The target is a PTS EIIA type-2 domain-containing protein from Gammaproteobacteria.

Target sequence: MPLNDLLSVGRIAIVSDVGDRAAVIDLAARLLATPSFADHGEAALDQVDGLHGHDVIRDSLQSRERLASTAIGHGVAIPHGRVDFIDDSRGAFLRLSEPVDFGAADGLPVDLVLAMVVPEHSTQKHLQQLAELAEYFSDDGFRTRLREAGDMAELNHCLLGIPAGTDVA

The starting binder is an 82-residue helical minibinder: PRVFRLAIRLLKRAAELEDPDEIVRQIERILRRLEILLAEVEEEDEENSEERIDDVEMAINVVRIFLTDSEEYREEEERRRQ

Predicted complex (target, then binder):
């Protein structure tokens, strides 16, 4: 699965001064609640996504994280959860300028966060998508490229494969 | 990493099963095999032991994430059947 099936420009961010794991999850939830044109024109769900979507997504991600850390090592975490108001999985990506403790088994703080929410009853698709995400981030070269991206354009290219000329009017 | 990629393939195959109990059992088996492997690699006095330990530990971490998810799904299906 290409990452651009899950990610969009509006759900990718480089952020500073995020205080702790709960704050990272809250910010990831805000990105996941952000409408995207790739969501097949369903951005008109902004009453759910804008007012309730953020809170519901945040609570789902927090609930899953409390069961056990979603850190996989090497500074990567994959917070995830299920919600009942989406038809397709959504992803959000955060690069944290100051790494944050996620309780990783390797003791390393997290600076690369790939959050995902899936439809409530999509368990088999959920596991397949999660496995593919973990595999992308297991590659040291990929993590290095994400960390060394100098701006949002480079980061979007790494994650979405968007050439530098794609945004020409 | 070689062990991590193998773990991912095994998780994907477990996820293709239809029975939530069987999915959990297969993931538990993968985890147990990896824990045994970690103990073996930790006892080895080889030049690349640290790289192999790191590979196996990362595989264990991801398998535990999947185990937690699969256990939650199994519990939901049990409640639905009642």
């Amino acid at each position: 699965m290409p990452l651009n099936d899950l990610l969009s420009v509006g759900r990718i961010a480089i952020v500073s001064d995020v205080g702790d794991r709960a704050a990272v999850i809250d910010l990831a939830a805000r990105l996941l609640a952000t409408p995207s044109f790739a969501d097949h024109g369903e951005a008109a769900l902004d009453q759910v996504d804008g007012l309730h979507g953020h809170d519901v997504i945040r609570d789902s991600l927090q609930s899953r994280e409390r069961l056990a850390s979603t850190a996989i090592g090497h500074g990567v975490a994959i917070p995830h959860g299920r919600v009942d108001f989406i038809d397709d999985s959504r992803g959000a990506f955060l690069r944290l300028s100051e790494p944050v403790d996620f309780g990783a088994a390797d003791g390393l703080p997290v600076d690369l966060v790939l959050a995902m929410v899936v439809p409530e009853h999509s368990t088999q698709k959920h596991l397949q998508q999660l496995a593919e995400l973990a595999e992308y981030f297991s590659d040291d070269g990929f993590r290095t490229r994400l960390r060394e991206a100098g701006d949002m354009a480079e980061l979007n290219h790494c994650l979405l494969g968007i050439p530098a000329g794609t945004d020409v009017a | 990493p070689r062990v991590f990629r193998l773990a991912i393939r095994l998780l994907k195959r477990a996820a293709e099963l239809e029975d939530p109990d069987e999915i959990v059992r297969q993931i538990e088996r993968i985890l147990r095999r990896l824990e045994i492997l970690l103990a073996e690699v930790e006892e080895e006095d080889e030049e690349n032991s640290e790289e192999r330990i790191d590979d196996v530990e990362m595989a264990i971490n991801v398998v535990r994430i999947f185990l937690t998810d699969s256990e939650e799904y199994r519990e939901e299906e049990e409640r639905r059947r009642q």

The site combines the target's helical stretch from Thr123 to Ser138 with a neighbouring surface that includes Arg64, Ile72, His74, His80 and Arg82. The binder meets it mainly with helices 1 and 3. All structures and binding changes here come from computational prediction rather than measurement.

## Design 1

Problem: Do F4M, F66Y and S70G together favour predicted binding or disfavour it?

Solution: Neither, it seems. Tyr66 keeps the phenylalanine's contacts with target Leu127, Leu130 and Ala131 and adds hydrogen bonds to the target backbone. Met4 loses touch with target Ala134, Gly70 gives up a faint contact, and binder Lys12 and Asp54 lose hydrogen bonds. Gains and losses may cancel. The start remains the running best.

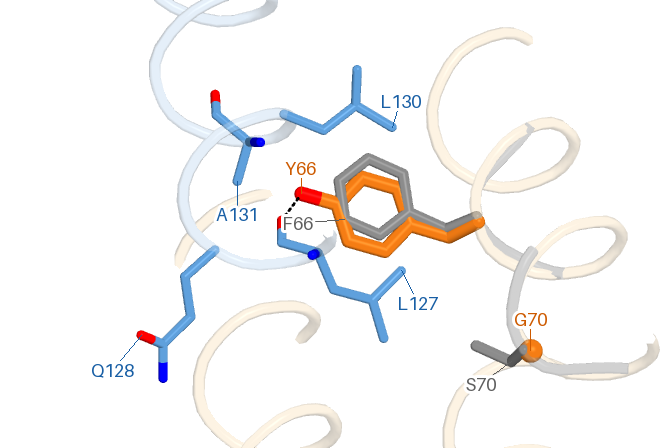
F66Y and S70G beside target Leu127, Gln128, Leu130 and Ala131, with old side chains gray, new ones orange and target residues blue. Each close-up shows one of several predicted models, with close polar atoms joined by dashes; the discussion ignores those that don't recur across predictions.

## Design 2

Problem: If P1G were made, would you expect a stronger or weaker binder?

Solution: Neither; the prediction is comparable to before. The binder's terminal proline rests against target Ser138, and glycine makes no lasting contact. That touch seems to be worth little, and Pro1 stays.

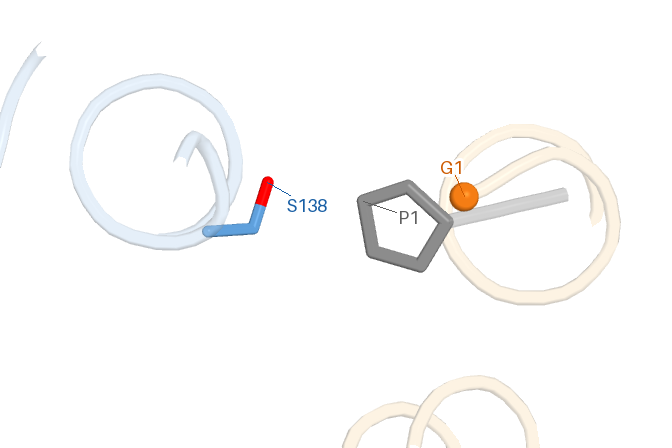
P1G near target Ser138.

## Design 3

Problem: Could you tell me whether the F4K, I65Q, Y73H variant loses or gains predicted affinity relative to the running best?

Solution: It loses predicted affinity and is set aside. Lys4 forms a salt bridge with target Asp140 but sits near the like-charged Arg143. Gln65 trades isoleucine's nonpolar contact with target Ile78 for hydrogen bonds to the backbone of Ser69 and Ala71. His73 still meets target Thr123. Polar groups may not repay the cost of shedding water here, though no single swap can be blamed.

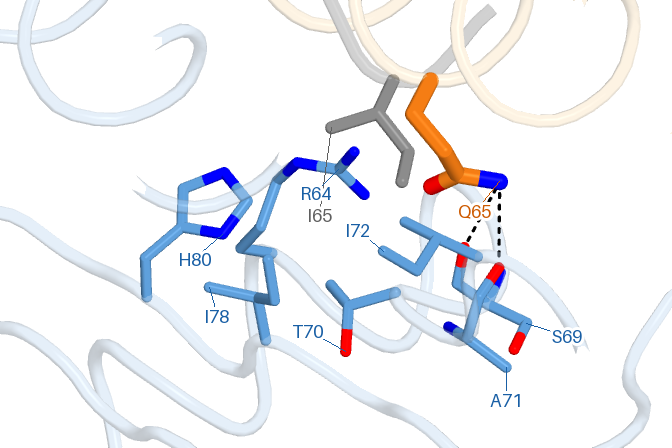
I65Q among target Arg64, Ser69, Thr70, Ala71, Ile72, Ile78 and His80.

## Design 4

Problem: Tell me if D69E compromises predicted binding.

Solution: Yes, predicted binding is severely compromised, so Asp69 stays. This helix 3 residue forms a salt bridge with target Arg64 and a hydrogen bond with His80. Glutamate keeps both and also reaches target Leu127 and Leu130, so the contacts alone do not explain the drop. Its extra methylene may strain the polar network or push charge against the leucines.

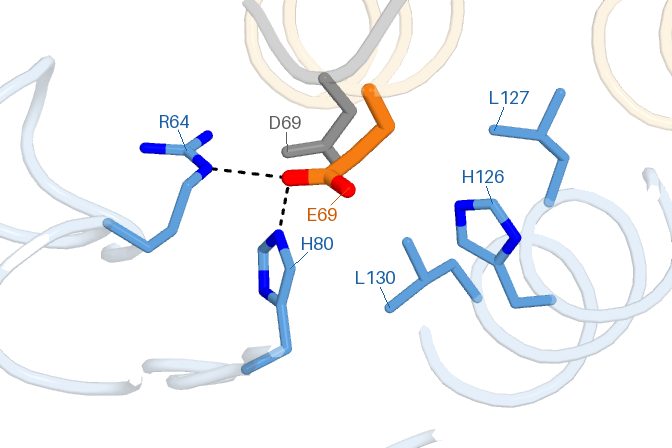
D69E with target Arg64, His80, His126, Leu127 and Leu130.

## Design 5

Problem: Does M58Y favour predicted binding or disfavour it?

Solution: The model favours it. In helix 3, Met58 lies against target Ile72, His74 and Ser138. Tyrosine preserves those contacts and adds hydrogen bonds to the backbone of target Ala134 and Ser138. Binder Val62 also gains contact with target Ala134. A rigid ring that fills the space and anchors its hydroxyl probably explains the gain. M58Y joins the running best.

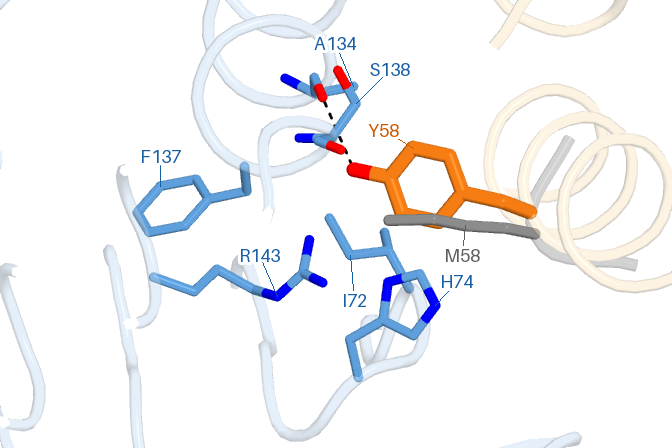
M58Y with target Ile72, His74, Ala134, Phe137, Ser138 and Arg143.

## Design 6

Problem: If P20F, I65V and F66I were made, would you expect a stronger or weaker binder?

Solution: Stronger, by prediction. Pro20 in helix 2 has no stable contact, whereas phenylalanine covers target Thr123, Gln124 and Leu127. Val65 keeps target Thr70, loses Ile78 and makes a backbone hydrogen bond to Arg64. Ile66 holds the same target patch as Phe66: Leu127, Leu130 and Ala131. Binder Lys12 adds a salt bridge to target Glu132. The surface newly buried by Phe20 is a plausible cause, but the swaps are not separated. All three are carried forward.

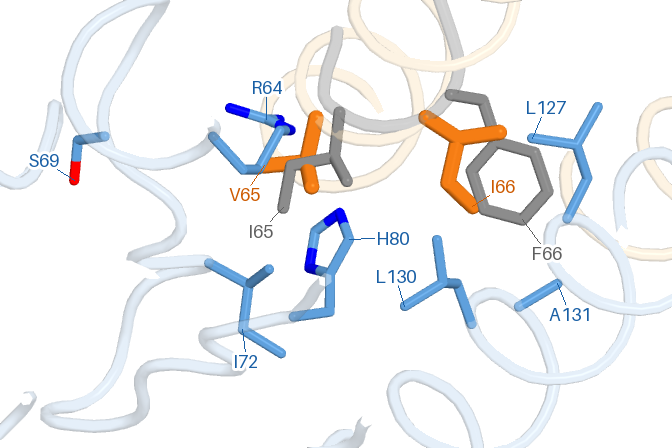
I65V and F66I with target Arg64, Ser69, Ile72, His80, Leu127, Leu130 and Ala131.

## Design 7

Problem: Does the I8M, E16Y, D54L variant lose or gain predicted affinity relative to the running best?

Solution: Neither gain nor loss is predicted. Met8 meets target Ala131 and Glu135 as isoleucine does. Tyr16 leans more firmly on target Gln128, while Leu54 forfeits aspartate's hydrogen bond to target His74. These effects may be small or may offset each other. None of the swaps is kept.

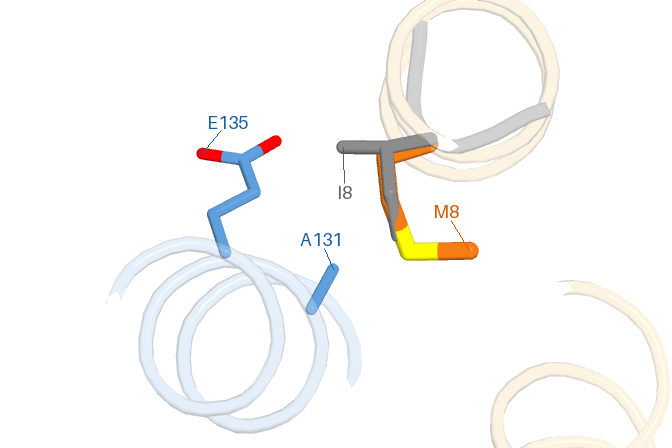
I8M beside target Ala131 and Glu135.

## Design 8

Problem: Tell me if F20T, V62L and E76A together compromise predicted binding.

Solution: Yes, predicted binding suffers, and the design is dropped. Thr20 abandons the target patch that phenylalanine covers. Leu62 keeps target Ala134 but loses Ile72, and Ala76 cannot form glutamate's salt bridge with target Arg82. Nearby, binder Tyr58 exchanges its hydrogen bonds for one to the backbone of target Phe137. The result fits a useful role for Phe20, although any of these losses could contribute.

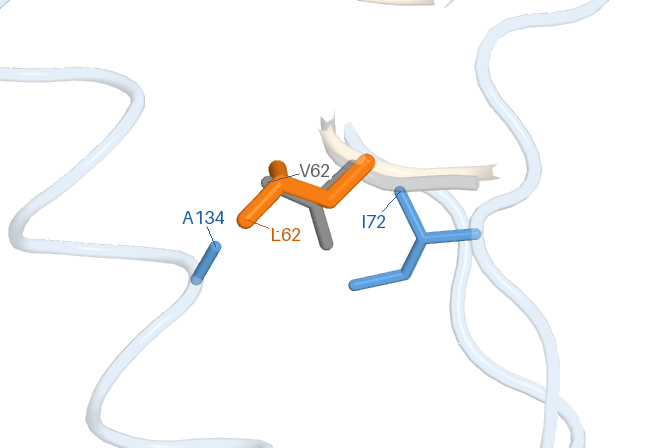
V62L with target Ile72 and Ala134.

## Design 9

Problem: Do R9Y, L17M and Y73F favour predicted binding or disfavour it?

Solution: Neither, it seems, and the running best stands. Binder position 9 stays clear of the target, and Met17 keeps a backbone hydrogen bond to target Gln124. Phe73 touches target Arg82, Thr123 and Leu127 just as tyrosine does, suggesting that the hydroxyl adds little.

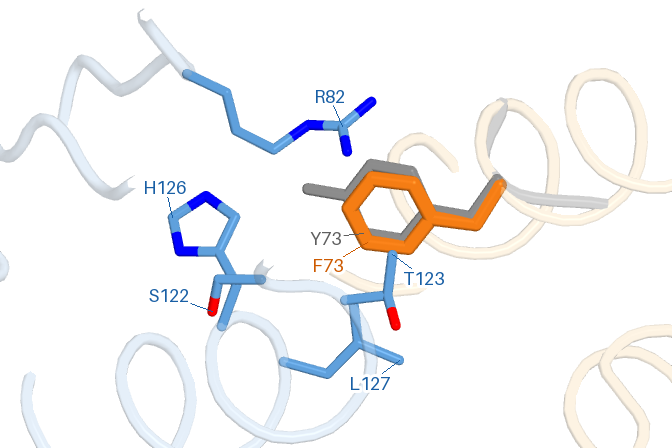
Y73F with target Arg82, Ser122, Thr123, His126 and Leu127.

## Design 10

Problem: If L17M were made alone, would you expect a stronger or weaker binder?

Solution: Neither; the model finds it comparable. This binder loop residue bonds to target Gln124 through its backbone, which either side chain allows. Leu17 stays.

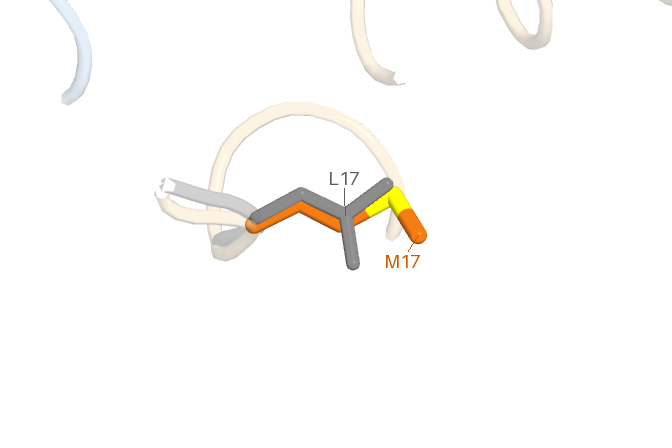
L17M, with no target residue close enough to be drawn.

## Design 11

Problem: Could you tell me whether P1G, made on the current running best, loses or gains predicted affinity?

Solution: The model shows neither gain nor loss. Pro1 now only grazes target Ser138, so glycine has little to give up. Binder Lys12 also loses its salt bridge to target Glu132 at no evident cost. The swap is not kept.

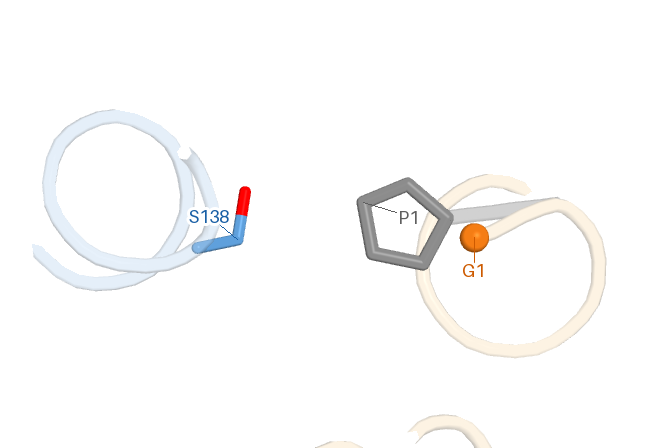
P1G beside target Ser138.

## Design 12

Problem: Tell me if F4S compromises predicted binding.

Solution: No, predicted binding is intact. Phe4 in helix 1 covers target Ala134, Glu135 and Ser138, whereas serine merely brushes Ser138. Binder Ile8 and Tyr58 pick up contact with target Ala134, which may compensate for the missing ring. The running best is unchanged.

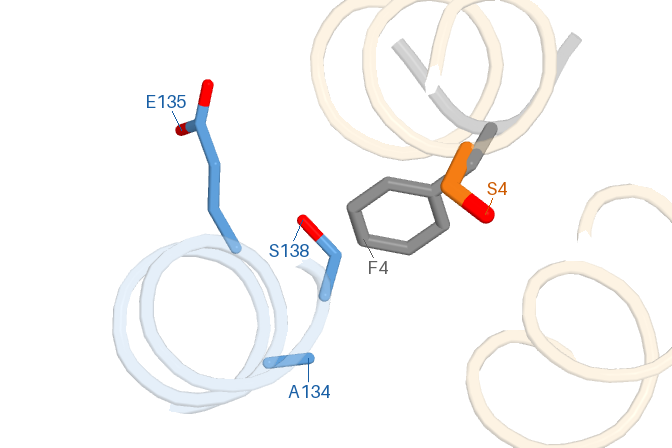
F4S with target Ala134, Glu135 and Ser138.

## Design 13

Problem: Do F4S, E18N and Y73D favour predicted binding or disfavour it?

Solution: Neither, it seems, so none is adopted. Ser4 is out of contact, and Asn18, like glutamate, only skims target Gln124. Asp73 replaces aromatic packing with a salt bridge to target Arg82 and a hydrogen bond to His126, while binder Glu76 loses its own bridge to that arginine. One acid may simply be standing in for another.

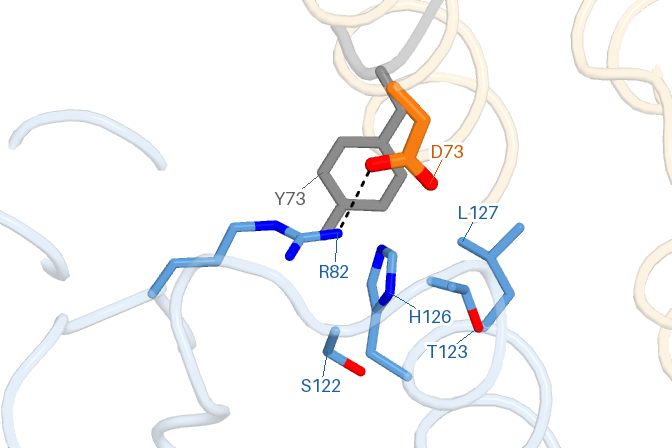
Y73D with target Arg82, Ser122, Thr123, His126 and Leu127.

## Design 14

Problem: If F4W, I66W and T68E were made, would you expect a stronger or weaker binder?

Solution: Weaker, by prediction, and the swaps are discarded. Trp4 loses target Ala134. Trp66 gains a hydrogen bond to the backbone of target Leu127 but loses Leu130, while Glu68 keeps threonine's contacts with target Arg64 and Leu67. Binder Tyr58 also loses its bond to target Ala134. Position 66 accommodates phenylalanine and tyrosine in earlier designs, but tryptophan may be too bulky; its share of the loss is not isolated.

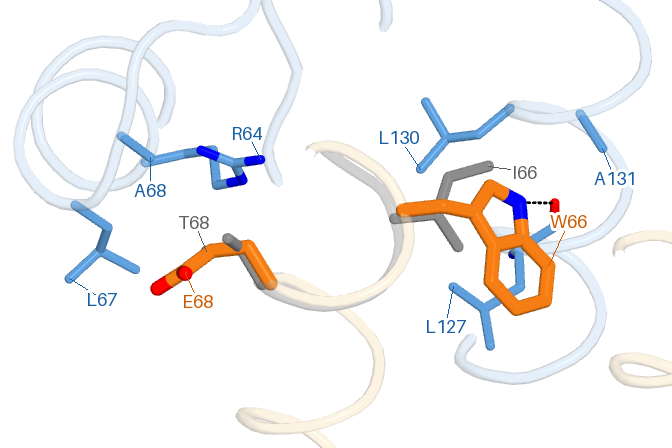
I66W and T68E with target Arg64, Leu67, Ala68, Leu127, Leu130 and Ala131.

## Design 15

Problem: Does the F4I variant lose or gain predicted affinity relative to the running best?

Solution: Neither gain nor loss is predicted. Of the ring's target partners, isoleucine retains only Ser138. Binder Lys12 loses its salt bridge to target Glu135, while binder Leu11 and Tyr58 gain contact with target Ala131 and Ala134, respectively. Again, neighbours seem able to compensate. Phe4 stays.

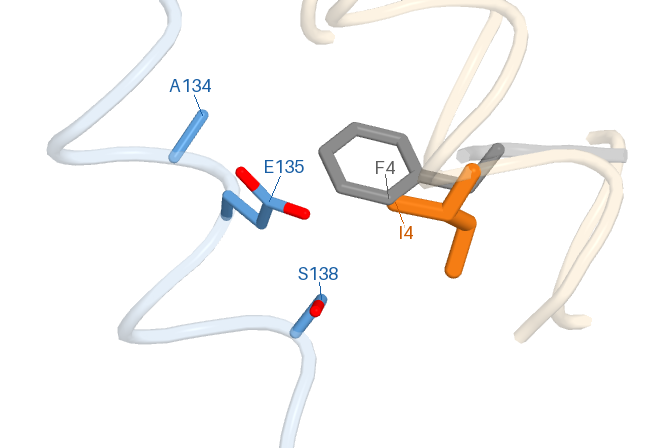
F4I with target Ala134, Glu135 and Ser138.

## Design 16

Problem: Tell me if I8H compromises predicted binding.

Solution: No, predicted binding holds steady. In helix 1, histidine keeps isoleucine's contacts with target Ala131 and Glu135, reaches Glu132 and hydrogen-bonds to Glu135. Binder Lys12, however, loses its hold on target Ala131 and Glu132, so the exchange may be even. Ile8 stays.

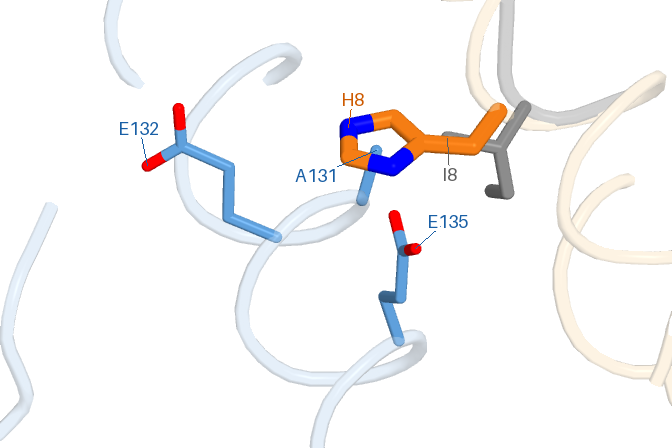
I8H with target Ala131, Glu132 and Glu135.

## Design 17

Problem: Does N48G favour predicted binding or disfavour it?

Solution: Neither, it seems. Neither asparagine nor glycine in this binder loop makes lasting contact with the target, which probably explains the indifference. Asn48 stays.

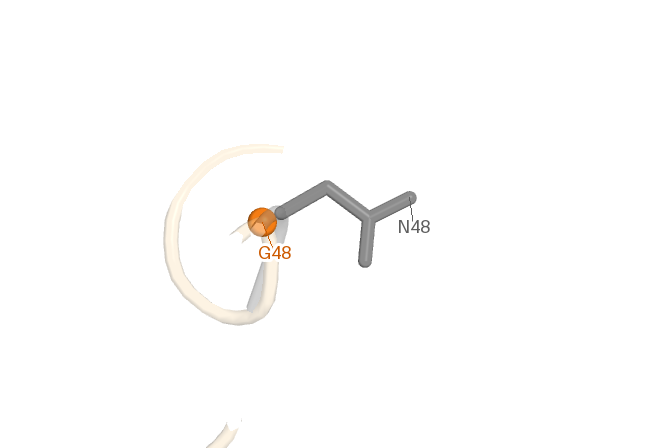
N48G, with no target residue near enough to be drawn.

## Design 18

Problem: If E16R were made, would you expect a stronger or weaker binder?

Solution: Neither; the prediction is much as before. Glutamate and arginine at this helix 1 position both just graze target Gln128, so reversing the charge neither makes nor breaks a salt bridge there. Glu16 stays.

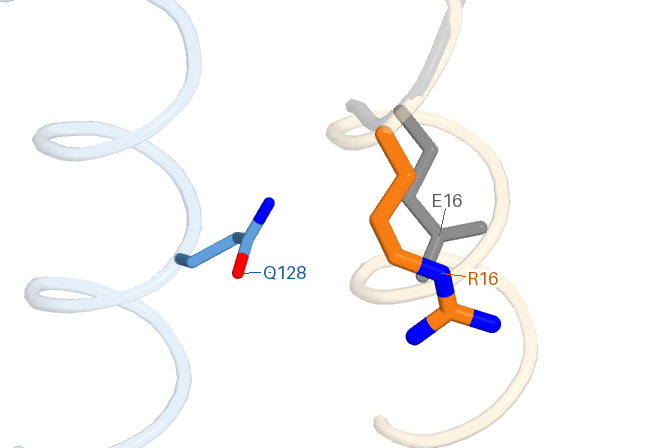
E16R near target Gln128.

## What the target wants

The best overall is Design 6, carrying P20F, M58Y, I65V and F66I. It is predicted to bind far better than the start, with a confidently modelled interface.

Final sequence: PRVFRLAIRLLKRAAELEDFDEIVRQIERILRRLEILLAEVEEEDEENSEERIDDVEYAINVVRVILTDSEEYREEEERRRQ

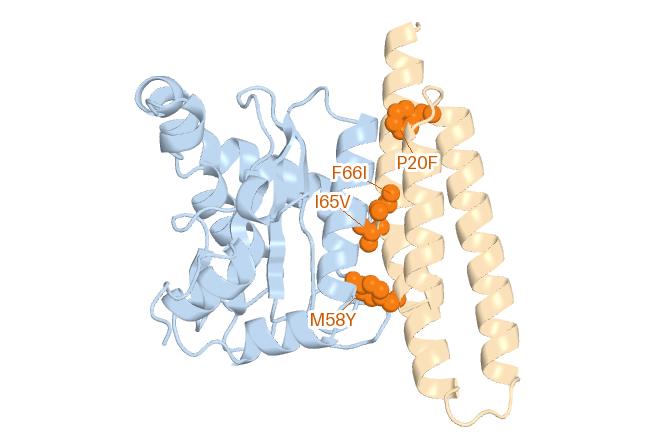
The whole final complex, with the target pale blue, the binder pale orange and side chains that differ from the start as orange spheres.

The predictions most clearly favour two residues in the binder's helix 3. Position 69 prefers a short acid, aspartate, against target Arg64 and His80. Position 58 prefers tyrosine, its ring against target Ile72 and His74 and its hydroxyl within reach of the target backbone.

Around these, the predictions favour nonpolar cover: an aromatic ring at binder position 20 over target Thr123, Gln124 and Leu127, and compact branched side chains at binder positions 62, 65 and 66, facing target Thr70, Ile72 and the patch from Leu127 to Ala134. This evidence is less certain because it comes from combined swaps. Binder positions 1, 4, 8, 16, 17, 48 and 73 tolerate at least some changes, and the salt bridges from binder Lys12 appear individually dispensable.

Above all, the predictions argue against lengthening Asp69 to glutamate. More tentatively, they discourage stripping the ring from binder position 20, making position 65 polar or crowding position 66 with tryptophan. Added contacts alone do not ensure better predicted binding; the side chain's length and shape must also suit the site.